Nanobody variants against coenzyme PQQ synthesis protein D

The target was coenzyme PQQ synthesis protein D from Ktedonobacterales.

Target sequence: MKEEQNILTDTSFPRLALKARVQIDKVTGQPILLYPEGVLLLNETGAAIVRLCDGSRSLLQIVEELSLQYRQSPAQIQPEIARYLVLLYRHSLLEIESSEFPSFH

Starting nanobody, numbered sequentially along the chain: QVKLQESGGGLVQPGESLTLSCAVSVRITSGMSFGWYRQAPGKQREMVASIDGGGITNYLDSVKGRFTVSRDNTKNTVKLQMNSLKPEDTAIYYCNAIRYYPFASFAYWGQGTQVTVSS

Predicted structure:
């Protein structure tokens, strides 16, 4: 069985790691993800996905919101979104839990 | 993760040539671009040459016509041919890779190789 499937399922709750922050580069206007070890360049869709990763949404909910926004079916976009989130997780830029993260609001 | 290892640096006289090589630890694909950067003592790191997945190159104005970047996807190497070297080309040269994914890109750096052009 694939290890990525055990890391991230439809009911997983991703949250951007506390060390990482999304910003807009003031010179280029491009979204970036800043963290202590470096900078990850994002496109507009990559930034939109990360902004939904606040610990209050499951993968299924994130996919459905983006499906509506981009007018594409969940089945068409979910594999790429999932691969992107696993990529961030493996670089320690994302946390993933099986339930909603505790809120500190 | 992508590891980059530079080689081919050394001490040369003005007007001589060097070839820098960058060994890439993963299979090179069209989803990757590469660059050579240099940093002289007391100066900021500057881009010298770049080559994208489609083979399009860009060069720092002061090295155009003297330096040539190339990539060999079958040998997993990136090269910088440096001709007509000048003392002002003295620096540590770094290989850089950018690996593009659908929503983001990651940058990787080598350790650097010293190039010294005697005055």
């Amino acid at each position: 069985m694939k290890e990525e499937q055990n890391i991230l399922t439809d009911t997983s709750f991703p949250r951007l790691a506390l060390k990482a922050r999304v910003q807009i580069d003031k010179v280029t206007g491009q979204p970036i993800l800043l963290y202590p070890e470096g900078v990850l360049l994002l496109n507009e869709t990559g930034a939109a996905i990360v902004r939904l990763c606040d610990g209050s949404r499951s993968l299924l909910q994130i996919v459905e919101e983006l499906s509506l926004q981009y007018r594409q079916s969940p089945a068409q976009i979910q594999p790429e979104i999932a691969r992107y989130l696993v990529l961030l997780y493996r670089h320690s830029l994302l946390e993933i839990e099986s339930s909603e993260f505790p809120s500190f609001h | 993760q992508v590891k980059l290892q530079e080689s081919g640096g050394g001490l040369v006289q003005p007007g001589e040539s060097l070839t820098l090589s960058c060994a890439v630890s993963v299979r090179i694909t069209s989803g990757m671009s590469f660059g050579w950067y240099r940093q002289a003592p007391g100066k900021q790191r500057e881009m010298v040459a770049s080559i994208d997945g489609g083979g399009i190159t860009n060069y720092l104005d002061s090295v155009k016509g003297r330096f040539t970047v190339s990539r060999d996807n079958t040998k997993n190497t990136v090269k910088l041919q440096m001709n007509s070297l000048k003392p002002e080309d003295t620096a540590i040269y770094y290989c850089n890779a950018i690996r593009y994914y659908p929503f983001a890109s990651f940058a990787y750096w080598g350790q650097g190789t010293q190039v010294t052009v005697s005055s």

All structures and binding changes described here came from computational prediction, and none was observed in an experiment.

The first variant changed the nanobody from G to N at position 31, in CDR1, and F to E at position 103, in CDR3. It was predicted to bind worse than the starting design, which remained the baseline. G31 had made no steady contact, but F103 had shared a backbone hydrogen bond with the target's N43 and packed against its T45, G46, I49, E80 and Y84. Trading that ring for a charge may have cost packing, though the variant had no reliable pose to confirm it.

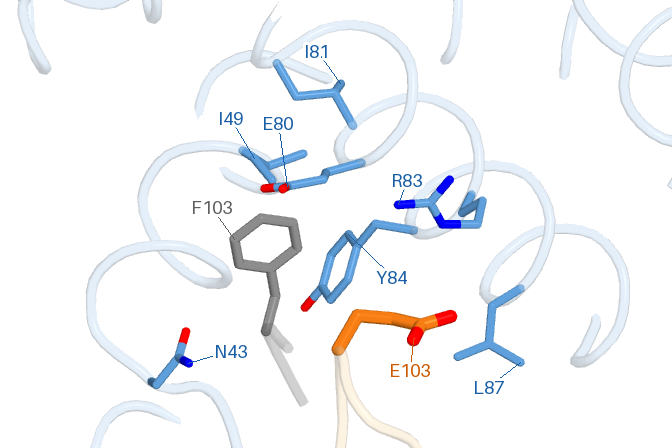
F to E at position 103 near target N43, E80, R83 and Y84, with the old side chain gray, the new one orange and target residues blue. Dashes in these pictures mark polar contacts in a single prediction; only those that persist from model to model count as bonds in the text.

With A to R at position 104 and F to V at position 106, both in CDR3, computed binding went down. The nanobody's A104 had rested on target L40, and its F106 on L40, L87 and H91. No convincing complex emerged, perhaps because arginine brought a charge to a greasy surface while valine covered less of it.

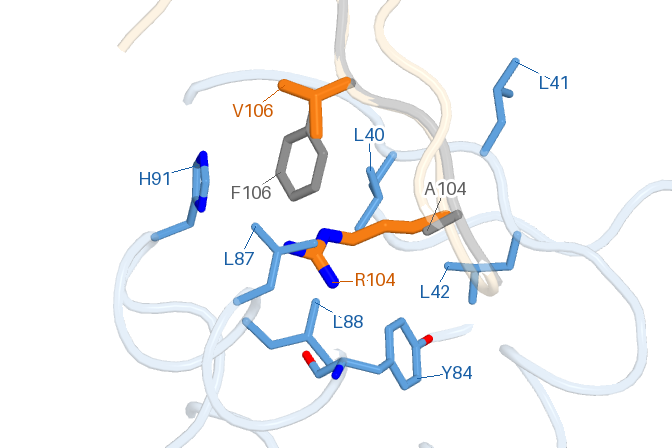
A to R at position 104 and F to V at position 106, overlaid on the earlier pose near target L40, L87 and H91.

The next variant combined G to N at position 31, I to L at position 98, F to E at position 103 and S to A at position 105. It was predicted to bind better and became the baseline. E103 kept the backbone bond to target N43, packed on G46 and Y84, and formed a salt bridge with R83, despite lying near the like charge of E80. The nanobody's N31 made no steady contact, L98 grazed target L41, and A105 retained its backbone bond to L41. Its A107 gained a backbone bond to target V39, and A104 now reached L42.

The changes at 31 and 103 had lost on their own, so the difference lay with 98, 105 or both. These may have helped CDR3 settle along the target's strand, where backbones can pair as in a beta sheet.

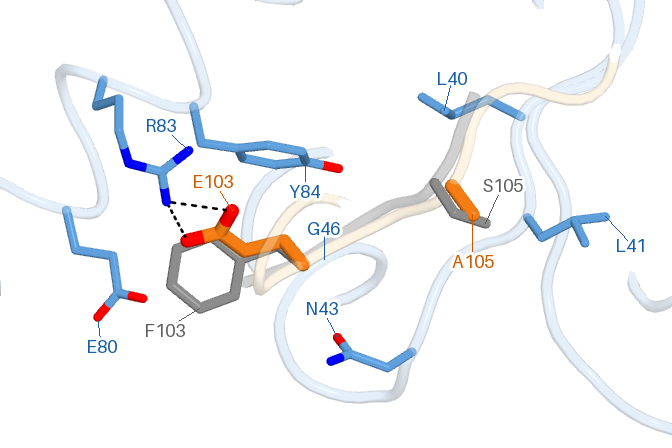
F to E at position 103 and S to A at position 105, near target L41, N43, E80 and R83.

Then came L to R at position 98, P to V at position 102, E to D at position 103 and A to P at position 104. The modelled interaction got much weaker, with no dependable pose. In the baseline, P102 had packed on target R83 and hydrogen-bonded through its backbone to N43. Losing that proline and placing another at 104 could have reshaped the loop, while the shorter aspartate may have missed R83.

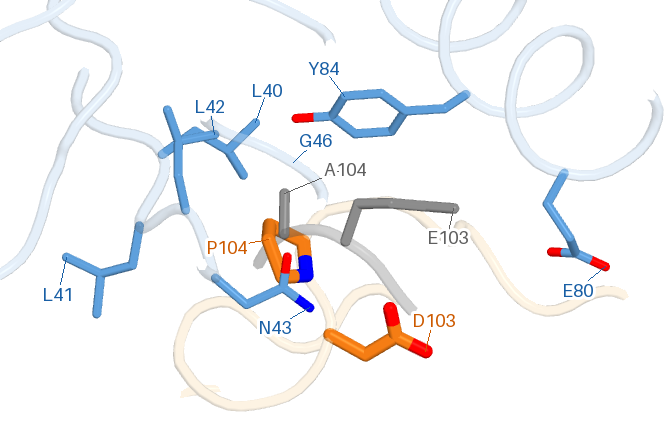
E to D at position 103 and A to P at position 104, near target L40, N43 and Y84.

Changing Y to K at position 100, Y to L at position 101, E to F at position 103 and A to G at position 104 sent computed binding sharply down. The nanobody's Y100 had lacked steady contacts, Y101 had packed on target L87, and A104 on L40 and L42. Phenylalanine could not keep the salt bridge to R83, but with no trustworthy pose the cause stayed open.

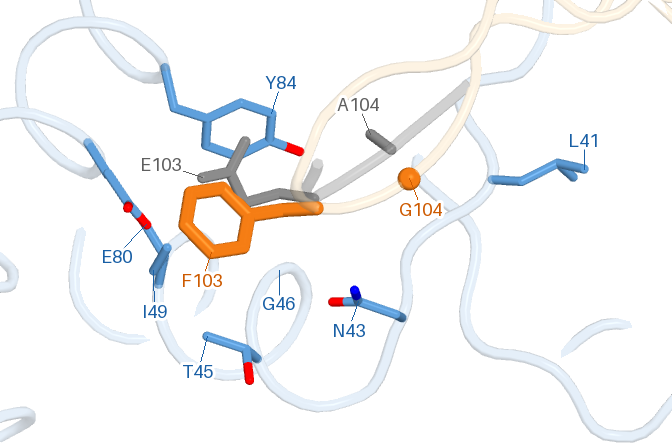
E to F at position 103 and A to G at position 104, near target L41, N43 and Y84.

A variant with A to K at position 104, F to Q at position 106 and Y to I at position 108 was predicted to bind far worse and could not be placed reliably. The nanobody's Y108 had only brushed target H91, whereas F106 had covered L40, L87, H91 and L93. Putting polar side chains at 104 and 106 against these leucines was the likelier problem.

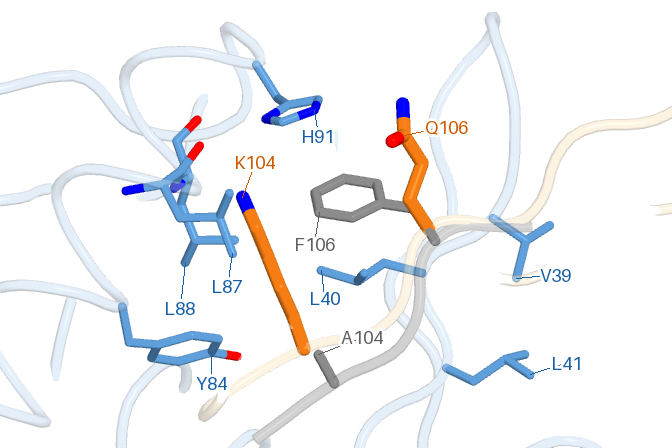
A to K at position 104 and F to Q at position 106, overlaid on the earlier pose near target L40, L87 and H91.

Next were R to D at position 99, Y to I at position 101 and A to G at position 104. The modelled interaction got much stronger, and this became the baseline. Where tyrosine had packed on target L87, I101 packed on both Y84 and L87, suggesting that a branched hydrophobic side chain suited this helix face. G104 gave up packing on target L40 and L42 for light contact with L41 and N43, and F106 lost L93. Position 99 had no steady contact before or after. Glycine may have eased the loop's fit, but no single change could be credited.

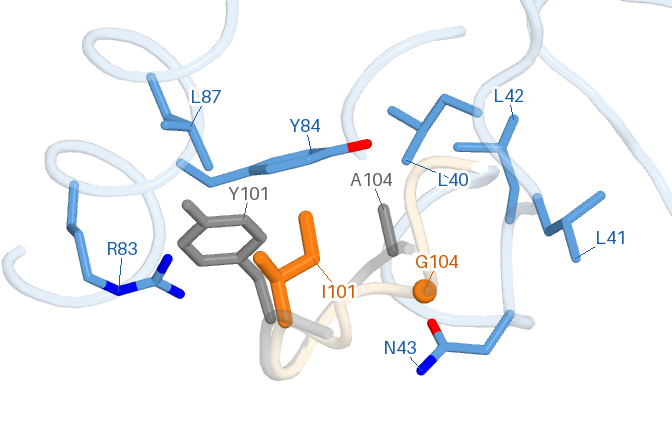
Y to I at position 101 and A to G at position 104, near target L41, N43, Y84 and L87.

With Y to H at position 100 and A to Q at position 107, computed binding went up, and both changes were carried into a new baseline. Neither residue at 100 touched the target steadily, and Q107 made the same backbone bond to target V39 as alanine had. The contacts did not explain the gain.

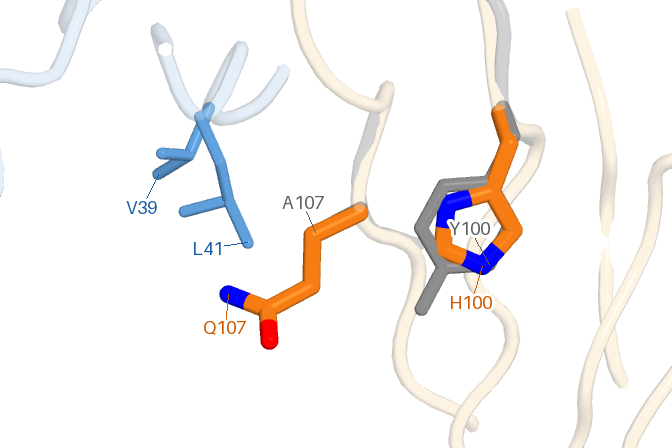
Y to H at position 100 and A to Q at position 107, with target V39 and L41.

The following variant carried I to D at position 101, G to K at position 104, F to L at position 106 and Y to F at position 108. It was predicted to destabilize the complex greatly, and its pose was uncertain. Aspartate put a charge where isoleucine had met target Y84 and L87, lysine added bulk beside the strand, and leucine removed the ring at 106. Any of these could have hurt.

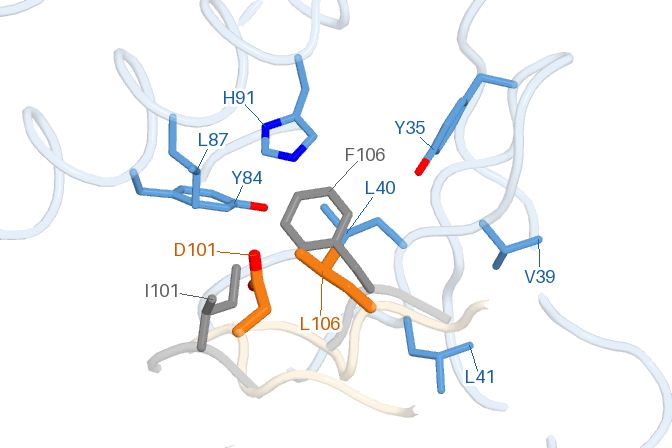
I to D at position 101 and F to L at position 106, overlaid on the earlier pose near target L40, Y84 and L87.

Computed binding fell steeply with L to F at position 98, E to I at position 103, G to Y at position 104 and F to G at position 106. No firm pose was found. Isoleucine could not pair with target R83, and glycine left nothing to cover L40, L87 and H91, so both polar and hydrophobic anchoring were probably lost.

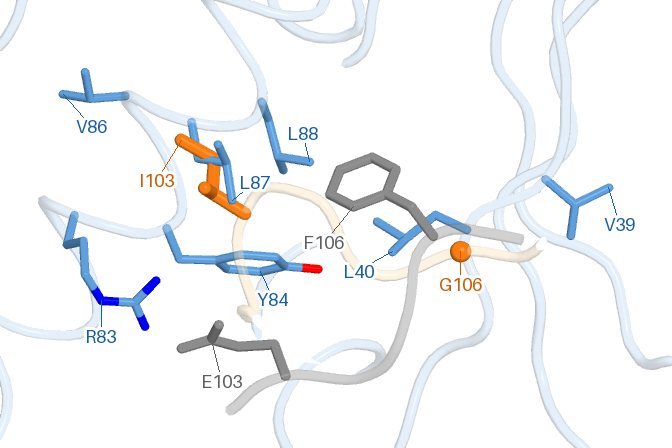
E to I at position 103 and F to G at position 106, overlaid on the earlier pose near target L40, R83 and L87.

Another variant took P to Y at position 102, E to Y at position 103, G to F at position 104 and Y to Q at position 108. It was predicted to bind much worse, with no settled placement. Consecutive aromatic rings may have crowded the stretch that had fitted against target N43, and the acid that paired with R83 was gone.

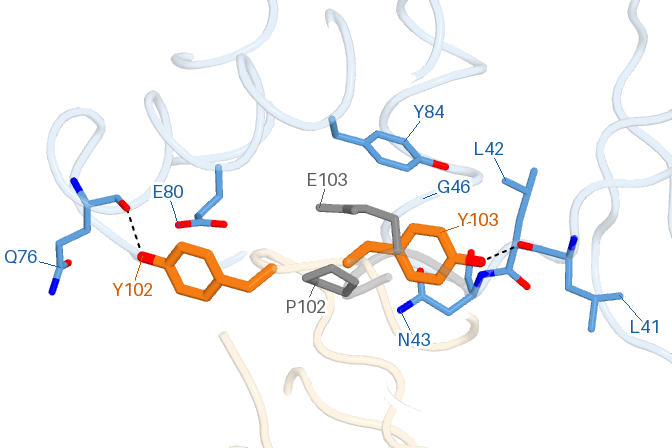
P to Y at position 102 and E to Y at position 103, near target N43, E80 and Y84.

With E to D at position 103 and A to S at position 105, the modelled interaction got weaker. D103 kept the backbone bond to target N43, added hydrogen bonds with N43 and Y84, and packed on N43, T45 and Y84, but made no salt bridge to R83. The nanobody's P102 lost its hold on N43 and R83, while S105 kept the bond to L41 and F106 regained L93. Glutamate's extra carbon seemed to matter for reaching R83, although serine could have shared the blame.

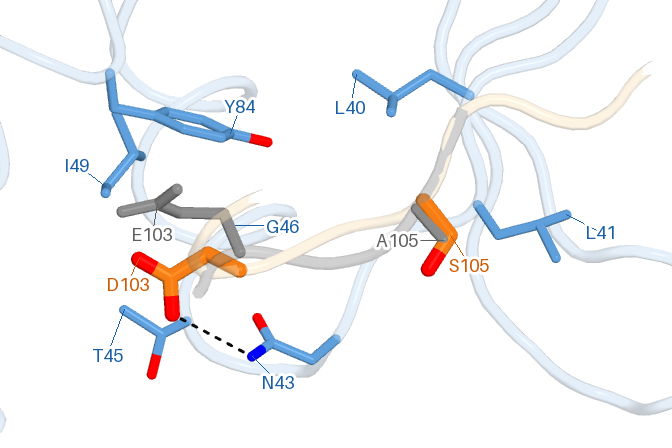
E to D at position 103 and A to S at position 105, near target L41, N43, T45 and Y84.

Pairing P to L at position 102 with E to D at position 103 was predicted to destabilize the complex severely. D103 again bonded to target N43 and Y84 without bridging to R83, and here it lay near the negative E80. L102 packed on target E80 and Y84 in place of proline's contacts with N43 and R83. The larger loss than in the previous variant hinted that proline's rigid shape was valuable.

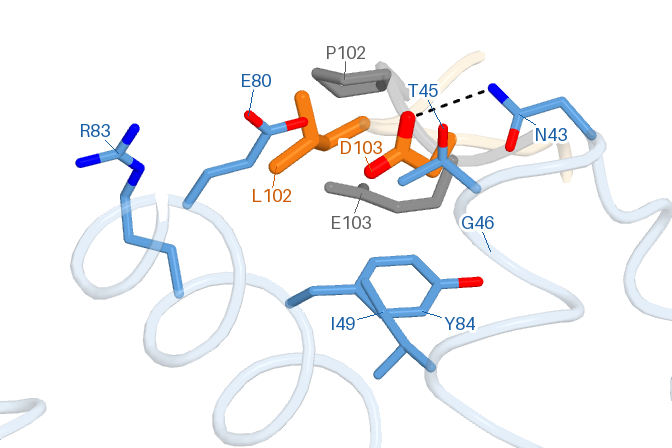
P to L at position 102 and E to D at position 103, near target N43, E80, R83 and Y84.

After I to A at position 101, P to K at position 102 and A to W at position 105, computed binding went far down, and no credible pose remained. Alanine offered less to target Y84 and L87, lysine could have been repelled by R83, and tryptophan may have disturbed the backbone pairing with L41.

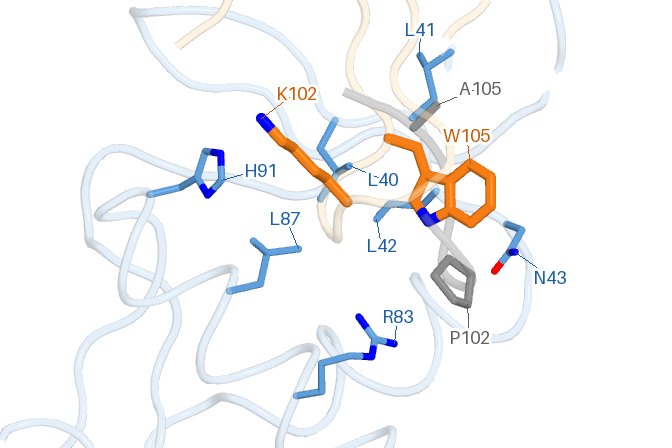
P to K at position 102 and A to W at position 105, overlaid on the earlier pose near target L41, N43 and R83.

A variant with E to Q at position 103, A to V at position 105 and Y to F at position 108 was predicted to bind worse. Q103 kept the contacts with target N43, G46 and Y84, but hydrogen-bonded to E80 instead of pairing with R83, and P102 likewise shifted from R83 to E80. V105 preserved the bond to target L41, F108 skimmed Y35 rather than H91, and F106 reached L93. Relieving the repulsion from E80 apparently did not make up for losing R83, though the other changes may have contributed.

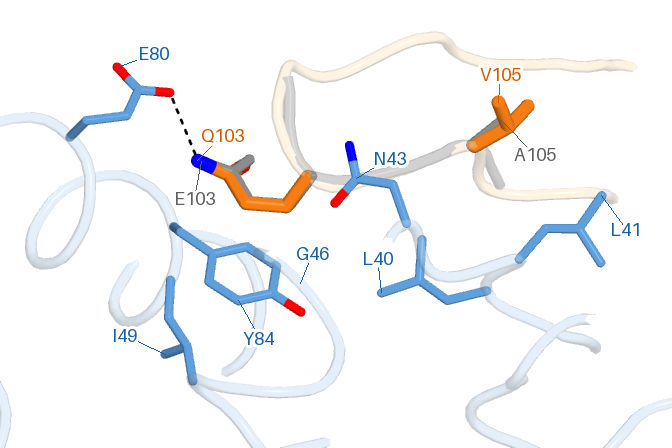
E to Q at position 103 and A to V at position 105, near target L41, N43, E80 and Y84.

The modelled interaction got far weaker with I to Y at position 101, P to A at position 102, F to Y at position 106 and Y to F at position 108. The pose was unreliable. Tyrosine at 101 had been workable earlier, so suspicion also fell on the lost proline and on the new hydroxyl at 106, beside target L40 and L87.

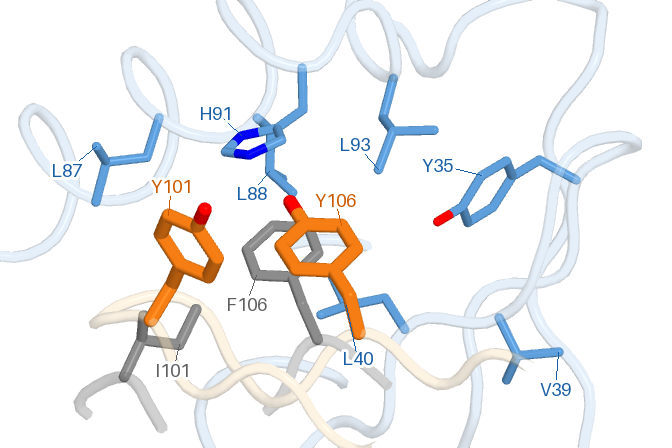
I to Y at position 101 and F to Y at position 106, near target L40, L87 and H91.

Changing L to F at position 98, G to R at position 104 and A to S at position 105 was predicted to weaken binding greatly, leaving no clear pose. All three original residues had touched target L41, with G104 also lying lightly against L42 and N43. Serine at 105 had allowed a complex before, which made the added bulk at 98 or 104 the more plausible cause.

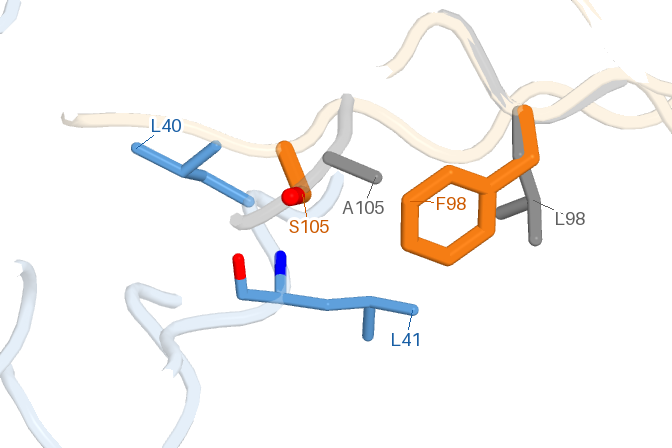
L to F at position 98 and A to S at position 105, overlaid on the earlier pose near target L40 and L41.

With L to F at position 98, I to V at position 101, G to D at position 104 and A to I at position 105, computed binding dropped heavily, again without a well-defined pose. Larger side chains at 98, 104 and 105 may have obstructed the approach to target L41, while valine offered less surface to Y84 and L87.

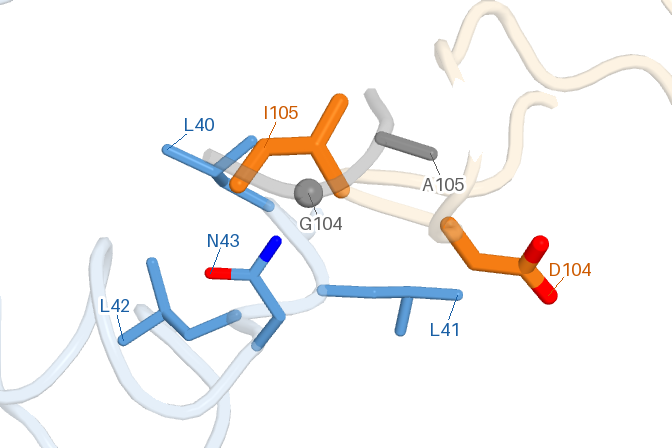
G to D at position 104 and A to I at position 105, overlaid on the earlier pose near target L40, L41, L42 and N43.

The best design overall was the baseline that had gained H100 and Q107, which also carried N31, L98, D99, I101, E103, G104 and A105. It was predicted to bind far better than the starting nanobody, with a confidently modelled interface.

Final nanobody: QVKLQESGGGLVQPGESLTLSCAVSVRITSNMSFGWYRQAPGKQREMVASIDGGGITNYLDSVKGRFTVSRDNTKNTVKLQMNSLKPEDTAIYYCNALDHIPEGAFQYWGQGTQVTVSS

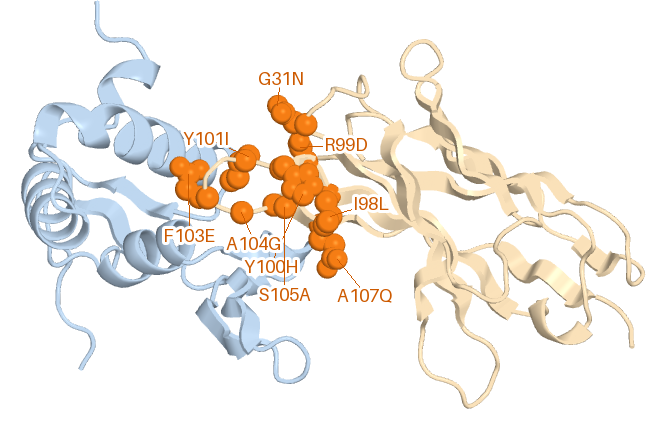
The whole final complex, with the target pale blue, the nanobody pale orange and side chains that differ from the start as orange spheres.

For this target, the predictions favored a CDR3 that ran along the strand and presented side chains to the neighbouring helices. The backbones of nanobody positions 103, 105 and 107 paired with target N43, L41 and V39. Position 101 did best with isoleucine against target Y84 and L87, and 106 with phenylalanine against L40, L87 and H91. Proline at 102 and glutamate at 103 engaged target R83, with the glutamate supplying both charge and reach, though it paid off only alongside other changes. Small residues were favored between these anchors, glycine or alanine at 104 and alanine at 105.

The predictions argued against bulk or charge at 104, replacing P102 or F106, and shortening or neutralizing E103. Because every variant combined changes, these preferences were inferred from recurring patterns rather than established one residue at a time.